The target is a DUF2384 domain-containing protein from Bacteroidota, possibly a single domain of it. Its sequence is: MLVREKQWLKLRQKLKDDFGKAPDVNAILFLIGIRELGKLKKKFTKEEKQDLMHIATCSILSVSGYYELKAVDQEGWPHWVAKKPLPVMDLIEQEDFLKDHIIRYFEEMELL

The binder is a 65-residue helical minibinder, which starts as: MTKSERIILEIKEILKAFKNGAAPFGEPLKLLRTALKFAKENPDDKKLQKATKELQNTVSDIISN

Backbone model:
């Protein structure tokens, strides 16, 4: 078992303890987006959910320099700008890339 | 006011905001983690257990939609 997969299972177990069920990658990105926005409400629209997942992706990739926070608007929405191109990756590599950055995000925020 | 009573009060205010369709003040995700930790340390505190579980279920439903 790769070290990343062990770290991923450990993260999912900790989040299962937090939420009562183990979230998938998309739910974890949504959670990160909510945290970056700083607002949690009972219902998010499909558009808001997509925006929050985009914000989460930018935030987790910013630790490797791919995105930079440009501004936070009056409503609390962070606005990111691309800083350098993402590597060319197939779908498996993309998933692993996201998992690595999600793990790093939780470690750097002391959420683990 | 005890730490348990403060946590329960904060949970109730968050749940009230969600019931009214509003975004609550504060950081509900941080409160949930704090409440879960304290509930684990105080398994016989039934009011804390109930409030913490209710918040957990509500947040879990939001992120799973």
């Amino acid at each position: 078992m790769l070290v990343r997969e062990k770290q991923w299972l450990k993260l999912r177990q900790k989040l299962k303890d937090d939420f009562g069920k183990a979230p998938d990658v998309n739910a974890i990105l949504f959670l990160i987006g909510i945290r970056e926005l700083g607002k949690l409400k009972k219902k998010f629209t499909k558009e808001e959910k997509q925006d929050l997942m985009h914000i989460a992706t930018c935030s987790i990739l910013s630790v490797s320099g791919y995105y930079e926070l440009k501004a936070v608007d009056q409503e609390g929405w962070p606005h990111w700008v691309a800083k350098k191109p993402l590597p060319v990756m197939d779908l498996i590599e993309q998933e692993d890339f996201l998992k690595d950055h999600i793990i790093r995000y939780f470690e750097e925020m002391e959420l683990l | 006011m005890t730490k348990s009573e403060r946590i329960i009060l904060e949970i109730k205010e968050i749940l009230k905001a969600f019931k009214n369709g509003a975004a609550p003040f504060g950081e509900p995700l941080k409160l949930l983690r704090t409440a879960l930790k304290f509930a684990k340390e105080n398994p016989d505190d039934k009011k804390l257990q109930k409030a913490t579980k209710e918040l957990q279920n509500t947040v879990s439903d939001i992120i799973s939609n």

The site on the target spans helices and loops. The helices supply hydrophobic Phe19, Leu31 and Ile34 along with acidic Asp17 and Asp18, while a lysine-rich loop carries Leu40, Lys41, Lys42 and Phe44.

All structures and binding outcomes here come from computation, not measurement. Each round edits the best design so far, called the template, and is compared with it.

## Round 1: Positions 18 and 33

Problem: What does Phe18Ile + Arg33Ser, in the binder's first and second helices, do to the prediction?

Solution: The variant scores about level with the template, which is kept. Binder Phe18 rests against target Leu40 and Lys41, and Ile18 also reaches Lys42. Ser33, however, gives up the arginine's salt bridge to target Asp18 and its hydrogen bond to the backbone of target Leu111. A gain and a loss may be cancelling.

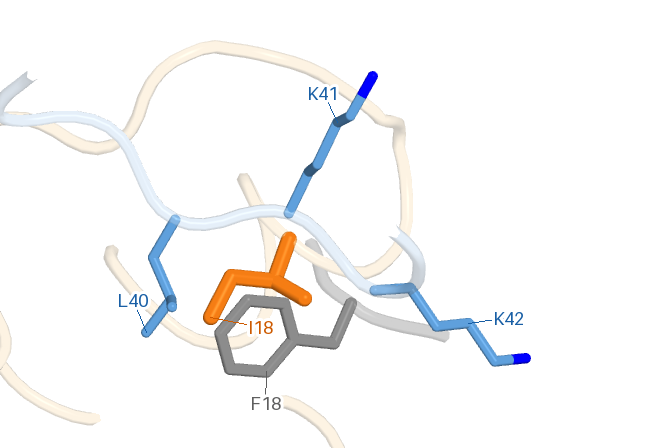
Phe18Ile, with the old side chain in gray, the new one in orange, and target Leu40, Lys41 and Lys42 in blue. Each close-up shows one of several predicted models, with close polar atoms joined by dashes; the text goes by what most predictions agree on, which may be fewer bonds.

## Round 2: Position 56

Problem: How does Gln56Phe, in the binder's third helix, fare?

Solution: It is predicted to impair binding and is dropped. Gln56 hydrogen-bonds to the target backbone at Asp17 and Asp18 and lies against Asp18 and Phe19. A phenyl ring cannot make those bonds, which may explain the loss, though the variant cannot be placed reliably on the target.

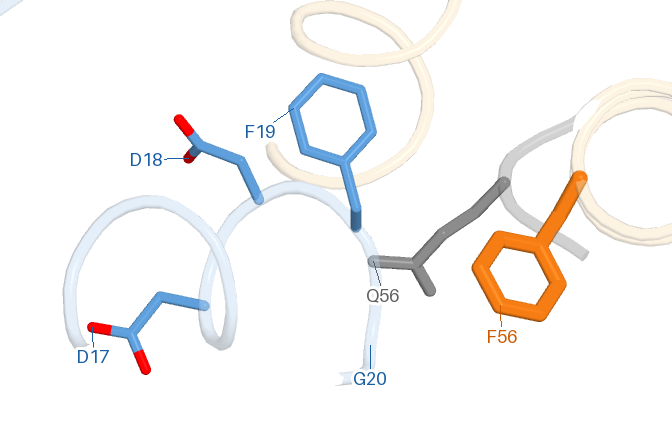
Gln56Phe beside target Asp17, Asp18 and Phe19.

## Round 3: Position 62

Problem: Is Ile62Gln, late in the third helix, expected to help or hurt?

Solution: It is expected to hurt, so Ile62 stays. The isoleucine sits among target Leu40, Lys42 and Phe44. Where the glutamine would lie is uncertain, but a polar amide probably suits this largely nonpolar patch less well.

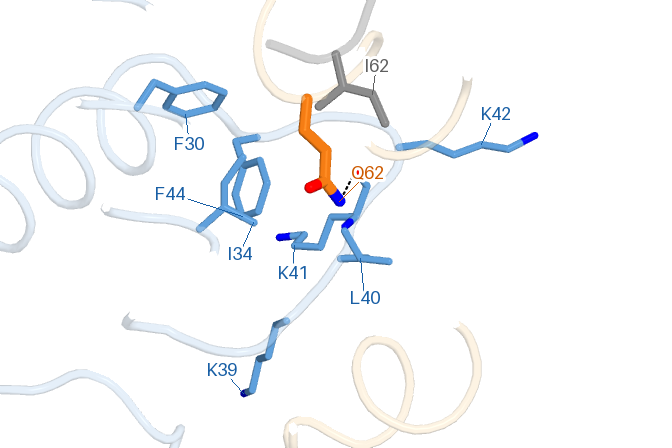
Ile62Gln near target Leu40, Lys42 and Phe44.

## Round 4: Positions 18 and 23

Problem: What follows from Phe18Trp + Ala23Arg, in the first helix and the loop after it?

Solution: The modelled interaction gets weaker, and neither edit is kept. Binder Phe18 leans on target Leu40 and Lys41, which Ala23 only grazes. The new contacts are unresolved. Tryptophan may be too bulky, or the target's lysines may repel the arginine.

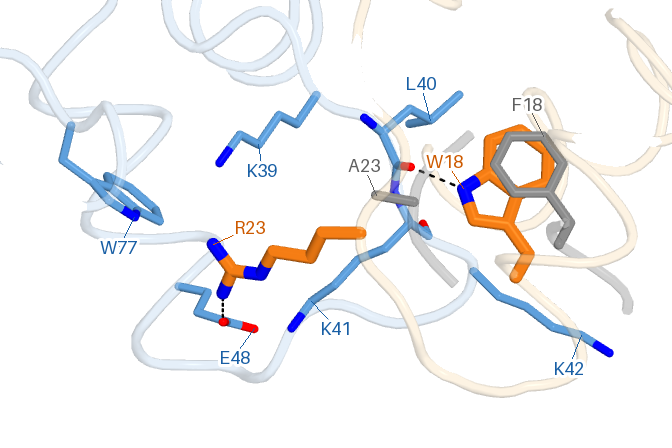
Phe18Trp + Ala23Arg alongside target Lys39, Leu40, Lys41 and Lys42.

## Round 5: Positions 33 and 63

Problem: Where does Arg33Val + Ile63Tyr, in the second and third helices, rank?

Solution: It scores below the template and is set aside, with no dependable bound structure. Valine cannot reproduce the salt bridge from Arg33 to target Asp18, and tyrosine puts a large ring where Ile63 meets target Phe19. Either edit could be responsible.

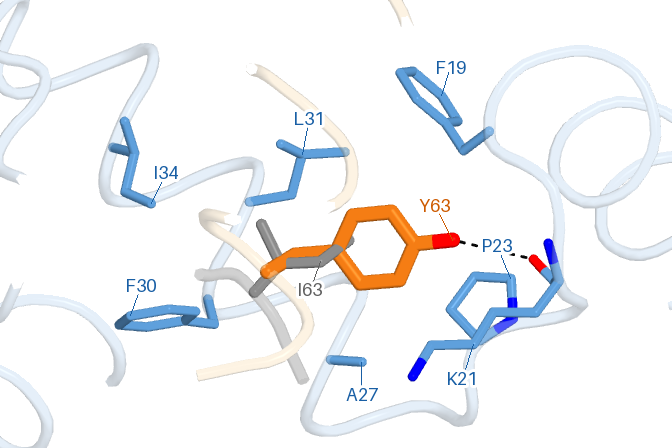
Ile63Tyr near target Phe19, Phe30 and Leu31.

## Round 6: Position 18

Problem: Phe18Tyr adds a hydroxyl to a ring in the first helix. What is the effect?

Solution: The edit comes out behind in the prediction, leaving the template unchanged. Phe18 contacts target Leu40 and Lys41, whereas the placement of Tyr18 is unclear. A longer, more polar ring may fit poorly against this loop.

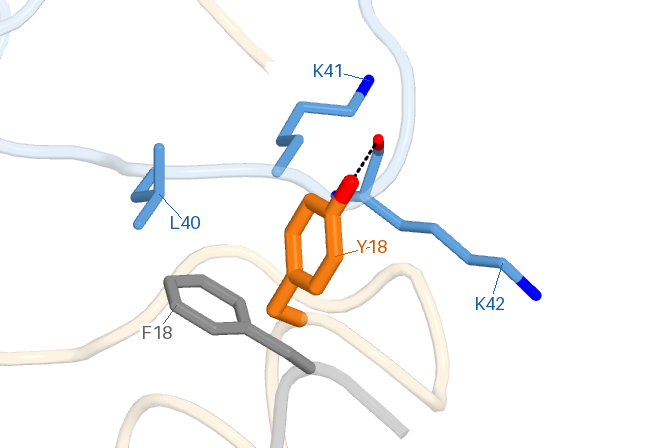
Phe18Tyr next to target Leu40, Lys41 and Lys42.

## Round 7: Positions 29 and 63

Problem: Leu29Tyr + Ile63Ala enlarges a side chain in the second helix and trims one in the third. How does it compare?

Solution: The pair is predicted to impair binding and is discarded. In the template, Leu29 touches target Leu31 and Ile63 touches target Phe19. Tyrosine may crowd the interface while alanine leaves a gap, but the variant's geometry is too uncertain to tell.

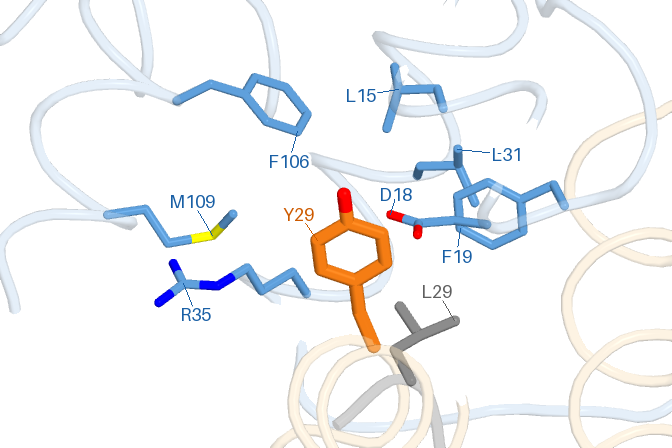
Leu29Tyr among target Asp18, Phe19, Leu31 and Arg35.

## Round 8: Position 56

Problem: What happens with Gln56Glu, which keeps the shape of this third-helix side chain but adds a charge?

Solution: The modelled interaction weakens, so Gln56 remains. Its amide can donate hydrogen bonds to the target backbone at Asp17 and Asp18. No clear arrangement emerges for glutamate, but like phenylalanine it lacks that donor, and the acidic neighbours may also repel it.

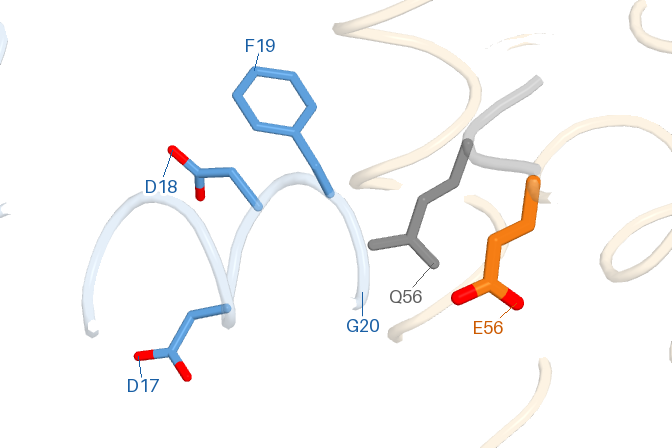
Gln56Glu beside target Asp17, Asp18 and Phe19.

## Round 9: Positions 29 and 56

Problem: How does Leu29Glu + Gln56Glu, with acids in both the second and third helices, perform?

Solution: It comes out behind in the prediction and is not adopted. Glu29 replaces the hydrophobic partner of target Leu31 with a charge, and its own contacts are undetermined. Since Gln56Glu alone already scores lower, the share due to Leu29Glu is unknown.

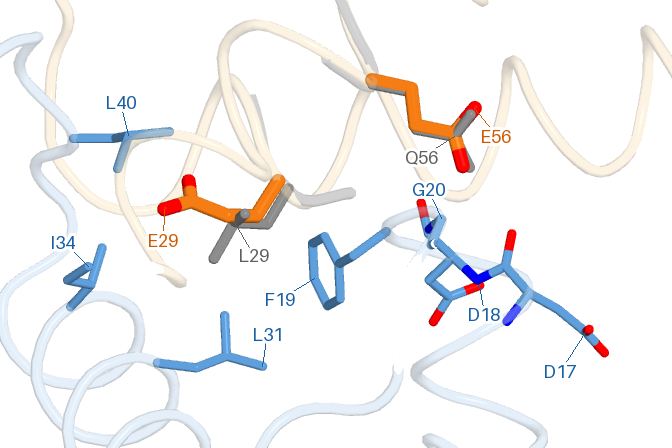
Leu29Glu + Gln56Glu laid onto the earlier design's pose, with target Asp17, Asp18, Phe19 and Leu31.

## Round 10: Positions 24 and 63

Problem: What is predicted for Pro24Glu + Ile63Gln, in the binder's first loop and third helix?

Solution: Together they are expected to hurt, and the template stands. Pro24 brushes target Leu40, while Ile63 lies against target Phe19. The variant has no trustworthy placement, but losing proline could loosen the loop, and glutamine is probably a poorer partner for the aromatic ring.

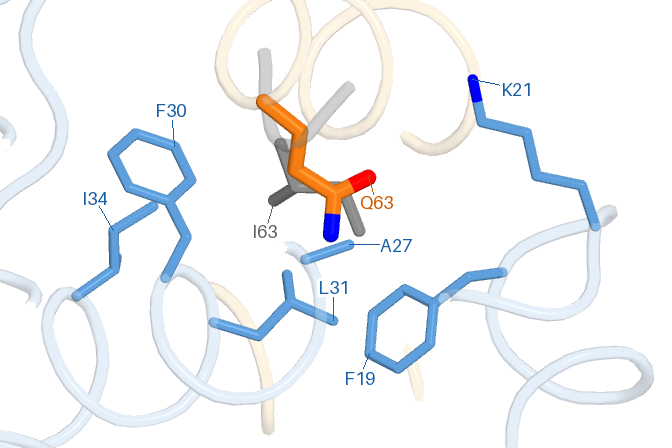
Ile63Gln near target Phe19, Ala27 and Leu31.

## Round 11: Position 18

Problem: How does Phe18Ile, in the first helix, do by itself?

Solution: It scores far above the template and replaces it. Ile18 keeps the contacts with target Leu40 and Lys41 and adds Lys42. Elsewhere, binder Leu29 reaches target Asp18, Ile63 reaches target Leu31, and Ser64 hydrogen-bonds to target Lys21. A compact, branched side chain seems to seat against the target loop better than the rings tried here.

This variant differs from that of round 1 only in retaining Arg33. Arg33Ser therefore appears to have erased the gain there, plausibly by removing the salt bridge.

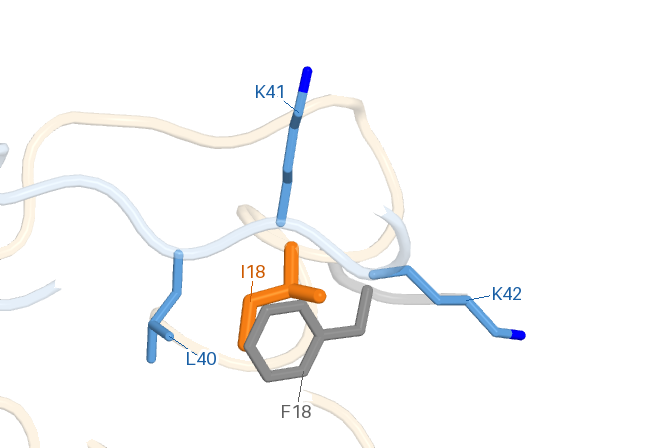
Phe18Ile next to target Leu40, Lys41 and Lys42.

## Round 12: Position 63

Problem: With Ile18 in place, what does Ile63Tyr do in the third helix?

Solution: The modelled interaction gets much weaker, and Ile63 is retained. The isoleucine now fits against both target Phe19 and Leu31. Tyrosine may be too large for that space, although its position cannot be established.

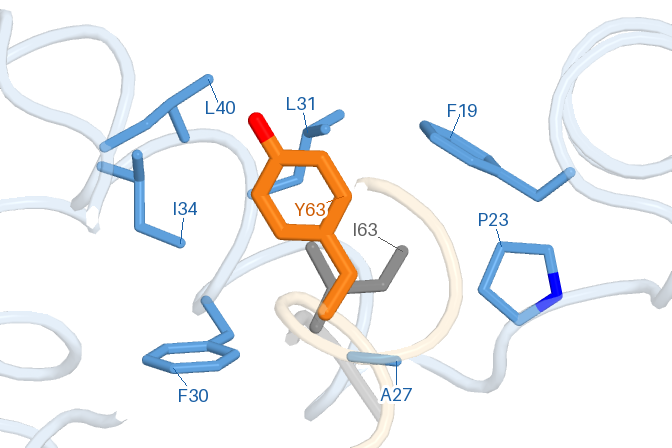
Ile63Tyr among target Phe19, Phe30, Leu31 and Ile34.

## Round 13: Positions 27 and 29

Problem: How does the design respond to Glu27Leu + Leu29Pro, both in the second helix?

Solution: It falls far behind in the prediction, so both edits are dropped. Glu27 has no consistent partner, but Leu29 touches target Asp18, Phe19 and Leu111 in this template. Proline could remove those contacts and distort the helix. It is the likelier cause, though it is not tested alone and the new interface is unresolved.

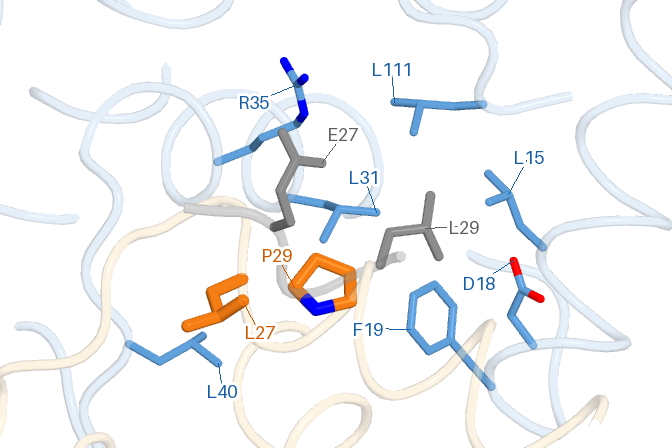
Glu27Leu + Leu29Pro laid onto the earlier design's pose, with target Asp18, Phe19 and Leu111.

## Round 14: Positions 33 and 62

Problem: What comes of Arg33Tyr + Ile62Tyr, in the second and third helices?

Solution: The pair is predicted to impair binding severely and is rejected. Tyr33 lacks the charge with which Arg33 pairs with target Asp18. Tyr62 may overfill the spot that Ile62 occupies among target Leu40, Lys42 and Phe44. Without a reliable model of the complex, both explanations remain open.

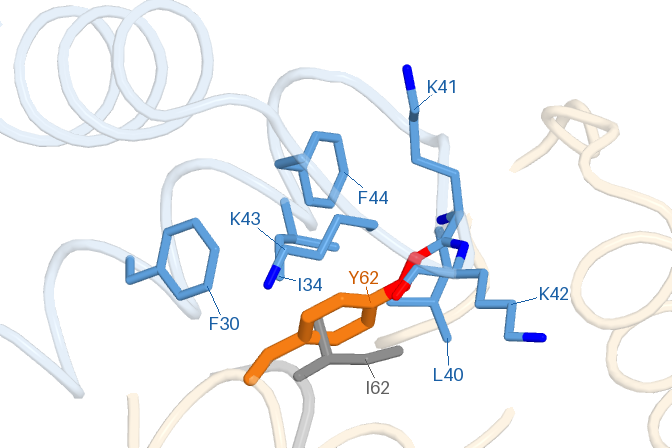
Ile62Tyr near target Leu40, Lys42 and Phe44.

## Round 15: Positions 26 and 64

Problem: Where does Gly26Gln + Ser64Ile, early in the second helix and at the end of the third, rank?

Solution: It comes out ahead in the prediction and becomes the template. Ile64 trades the serine's hydrogen bond to target Lys21 for packing against target Phe19, Lys21 and Pro23. Gly26 skims target Arg35 and Gly38, whereas Gln26 makes no lasting contact. The added hydrophobic contact is a plausible cause, but replacing glycine could also steady the helix.

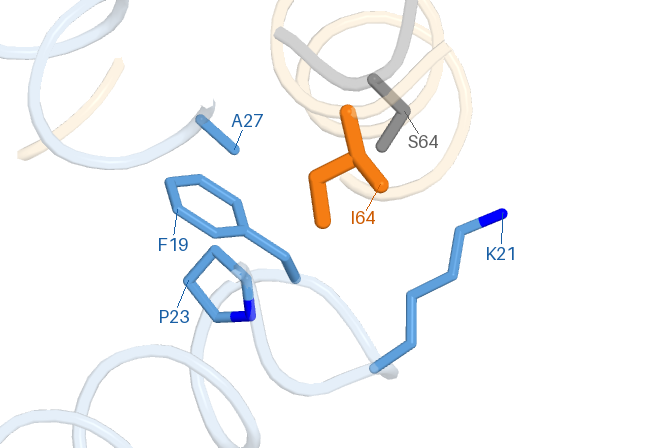
Ser64Ile beside target Phe19, Lys21 and Pro23.

## Round 16: Positions 22 and 29

Problem: What is the effect of Ala22Gly + Leu29Met, in the first loop and second helix?

Solution: The pair is predicted to improve binding greatly, and both edits are kept. Their own contacts do not explain why: Gly22, like alanine, lightly brushes target Lys39, Leu40 and Lys41, and Met29 meets target Phe19 as the template's leucine does.

The differences lie elsewhere. Binder Ile18 gains a backbone-to-backbone hydrogen bond with target Lys42 and loses contact with target Leu40, which binder Val59 picks up. Binder Leu32 leaves target Phe19, and Arg33 loses its hydrogen bond to target Leu111. The flexibility of glycine, methionine or both may let the binder settle differently.

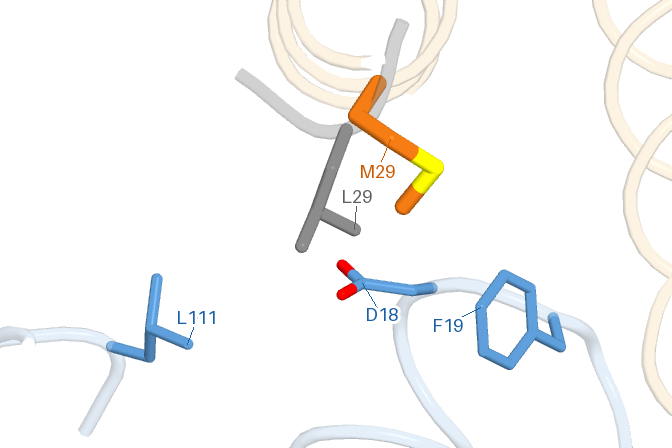
Leu29Met near target Asp18, Phe19 and Leu111.

## What the predictions favor

The best design overall comes from round 16 and scores far above the start. It carries Phe18Ile + Ala22Gly + Gly26Gln + Leu29Met + Ser64Ile, and its interface is modelled with confidence.

Its sequence is: MTKSERIILEIKEILKAIKNGGAPFQEPMKLLRTALKFAKENPDDKKLQKATKELQNTVSDIIIN

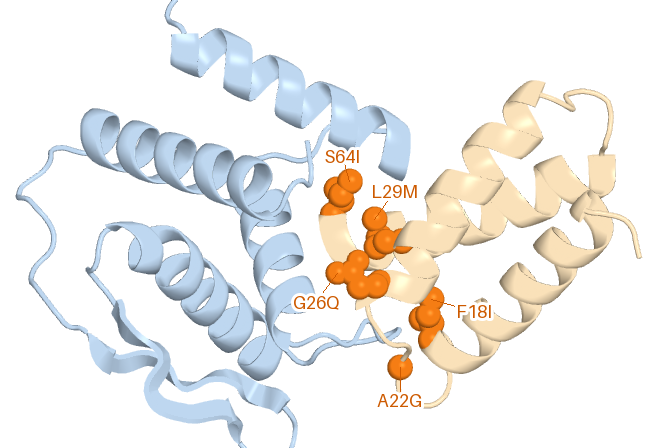
The final complex, with the target in pale blue, the binder in pale orange, and side chains that differ from the start as orange spheres.

The predictions favor surrounding target Phe19 with medium-sized, nonaromatic hydrophobic side chains, here binder Met29, Val59, Ile63 and Ile64. Beside this cluster they favor a hydrogen-bond donor at binder position 56 and arginine at 33, which engage the backbone and the charge of target Asp18, respectively. Binder Ser60 adds a hydrogen bond to the backbone of target Phe19.

Along the target loop from Leu40 to Phe44, isoleucine is the preferred residue of those tried at binder positions 18 and 62. Binder Ile18, Ala23 and Phe25 also make backbone hydrogen bonds with target Lys42, Leu40 and Gly38, respectively. The Phe25 ring, never varied, lies against target Leu31, Ile34 and Arg35. The support for binder Gly22 with Met29, and for Gln26 with Ile64, applies to each pair as a whole.

The predictions argue against aromatic rings at binder positions 18, 56 and 63, an acid at 56, glutamine at 62, and giving up Arg33. More tentatively, since they appear only alongside other edits, they also disfavor tyrosine at 62, alanine or glutamine at 63, and proline, glutamate or tyrosine at 29.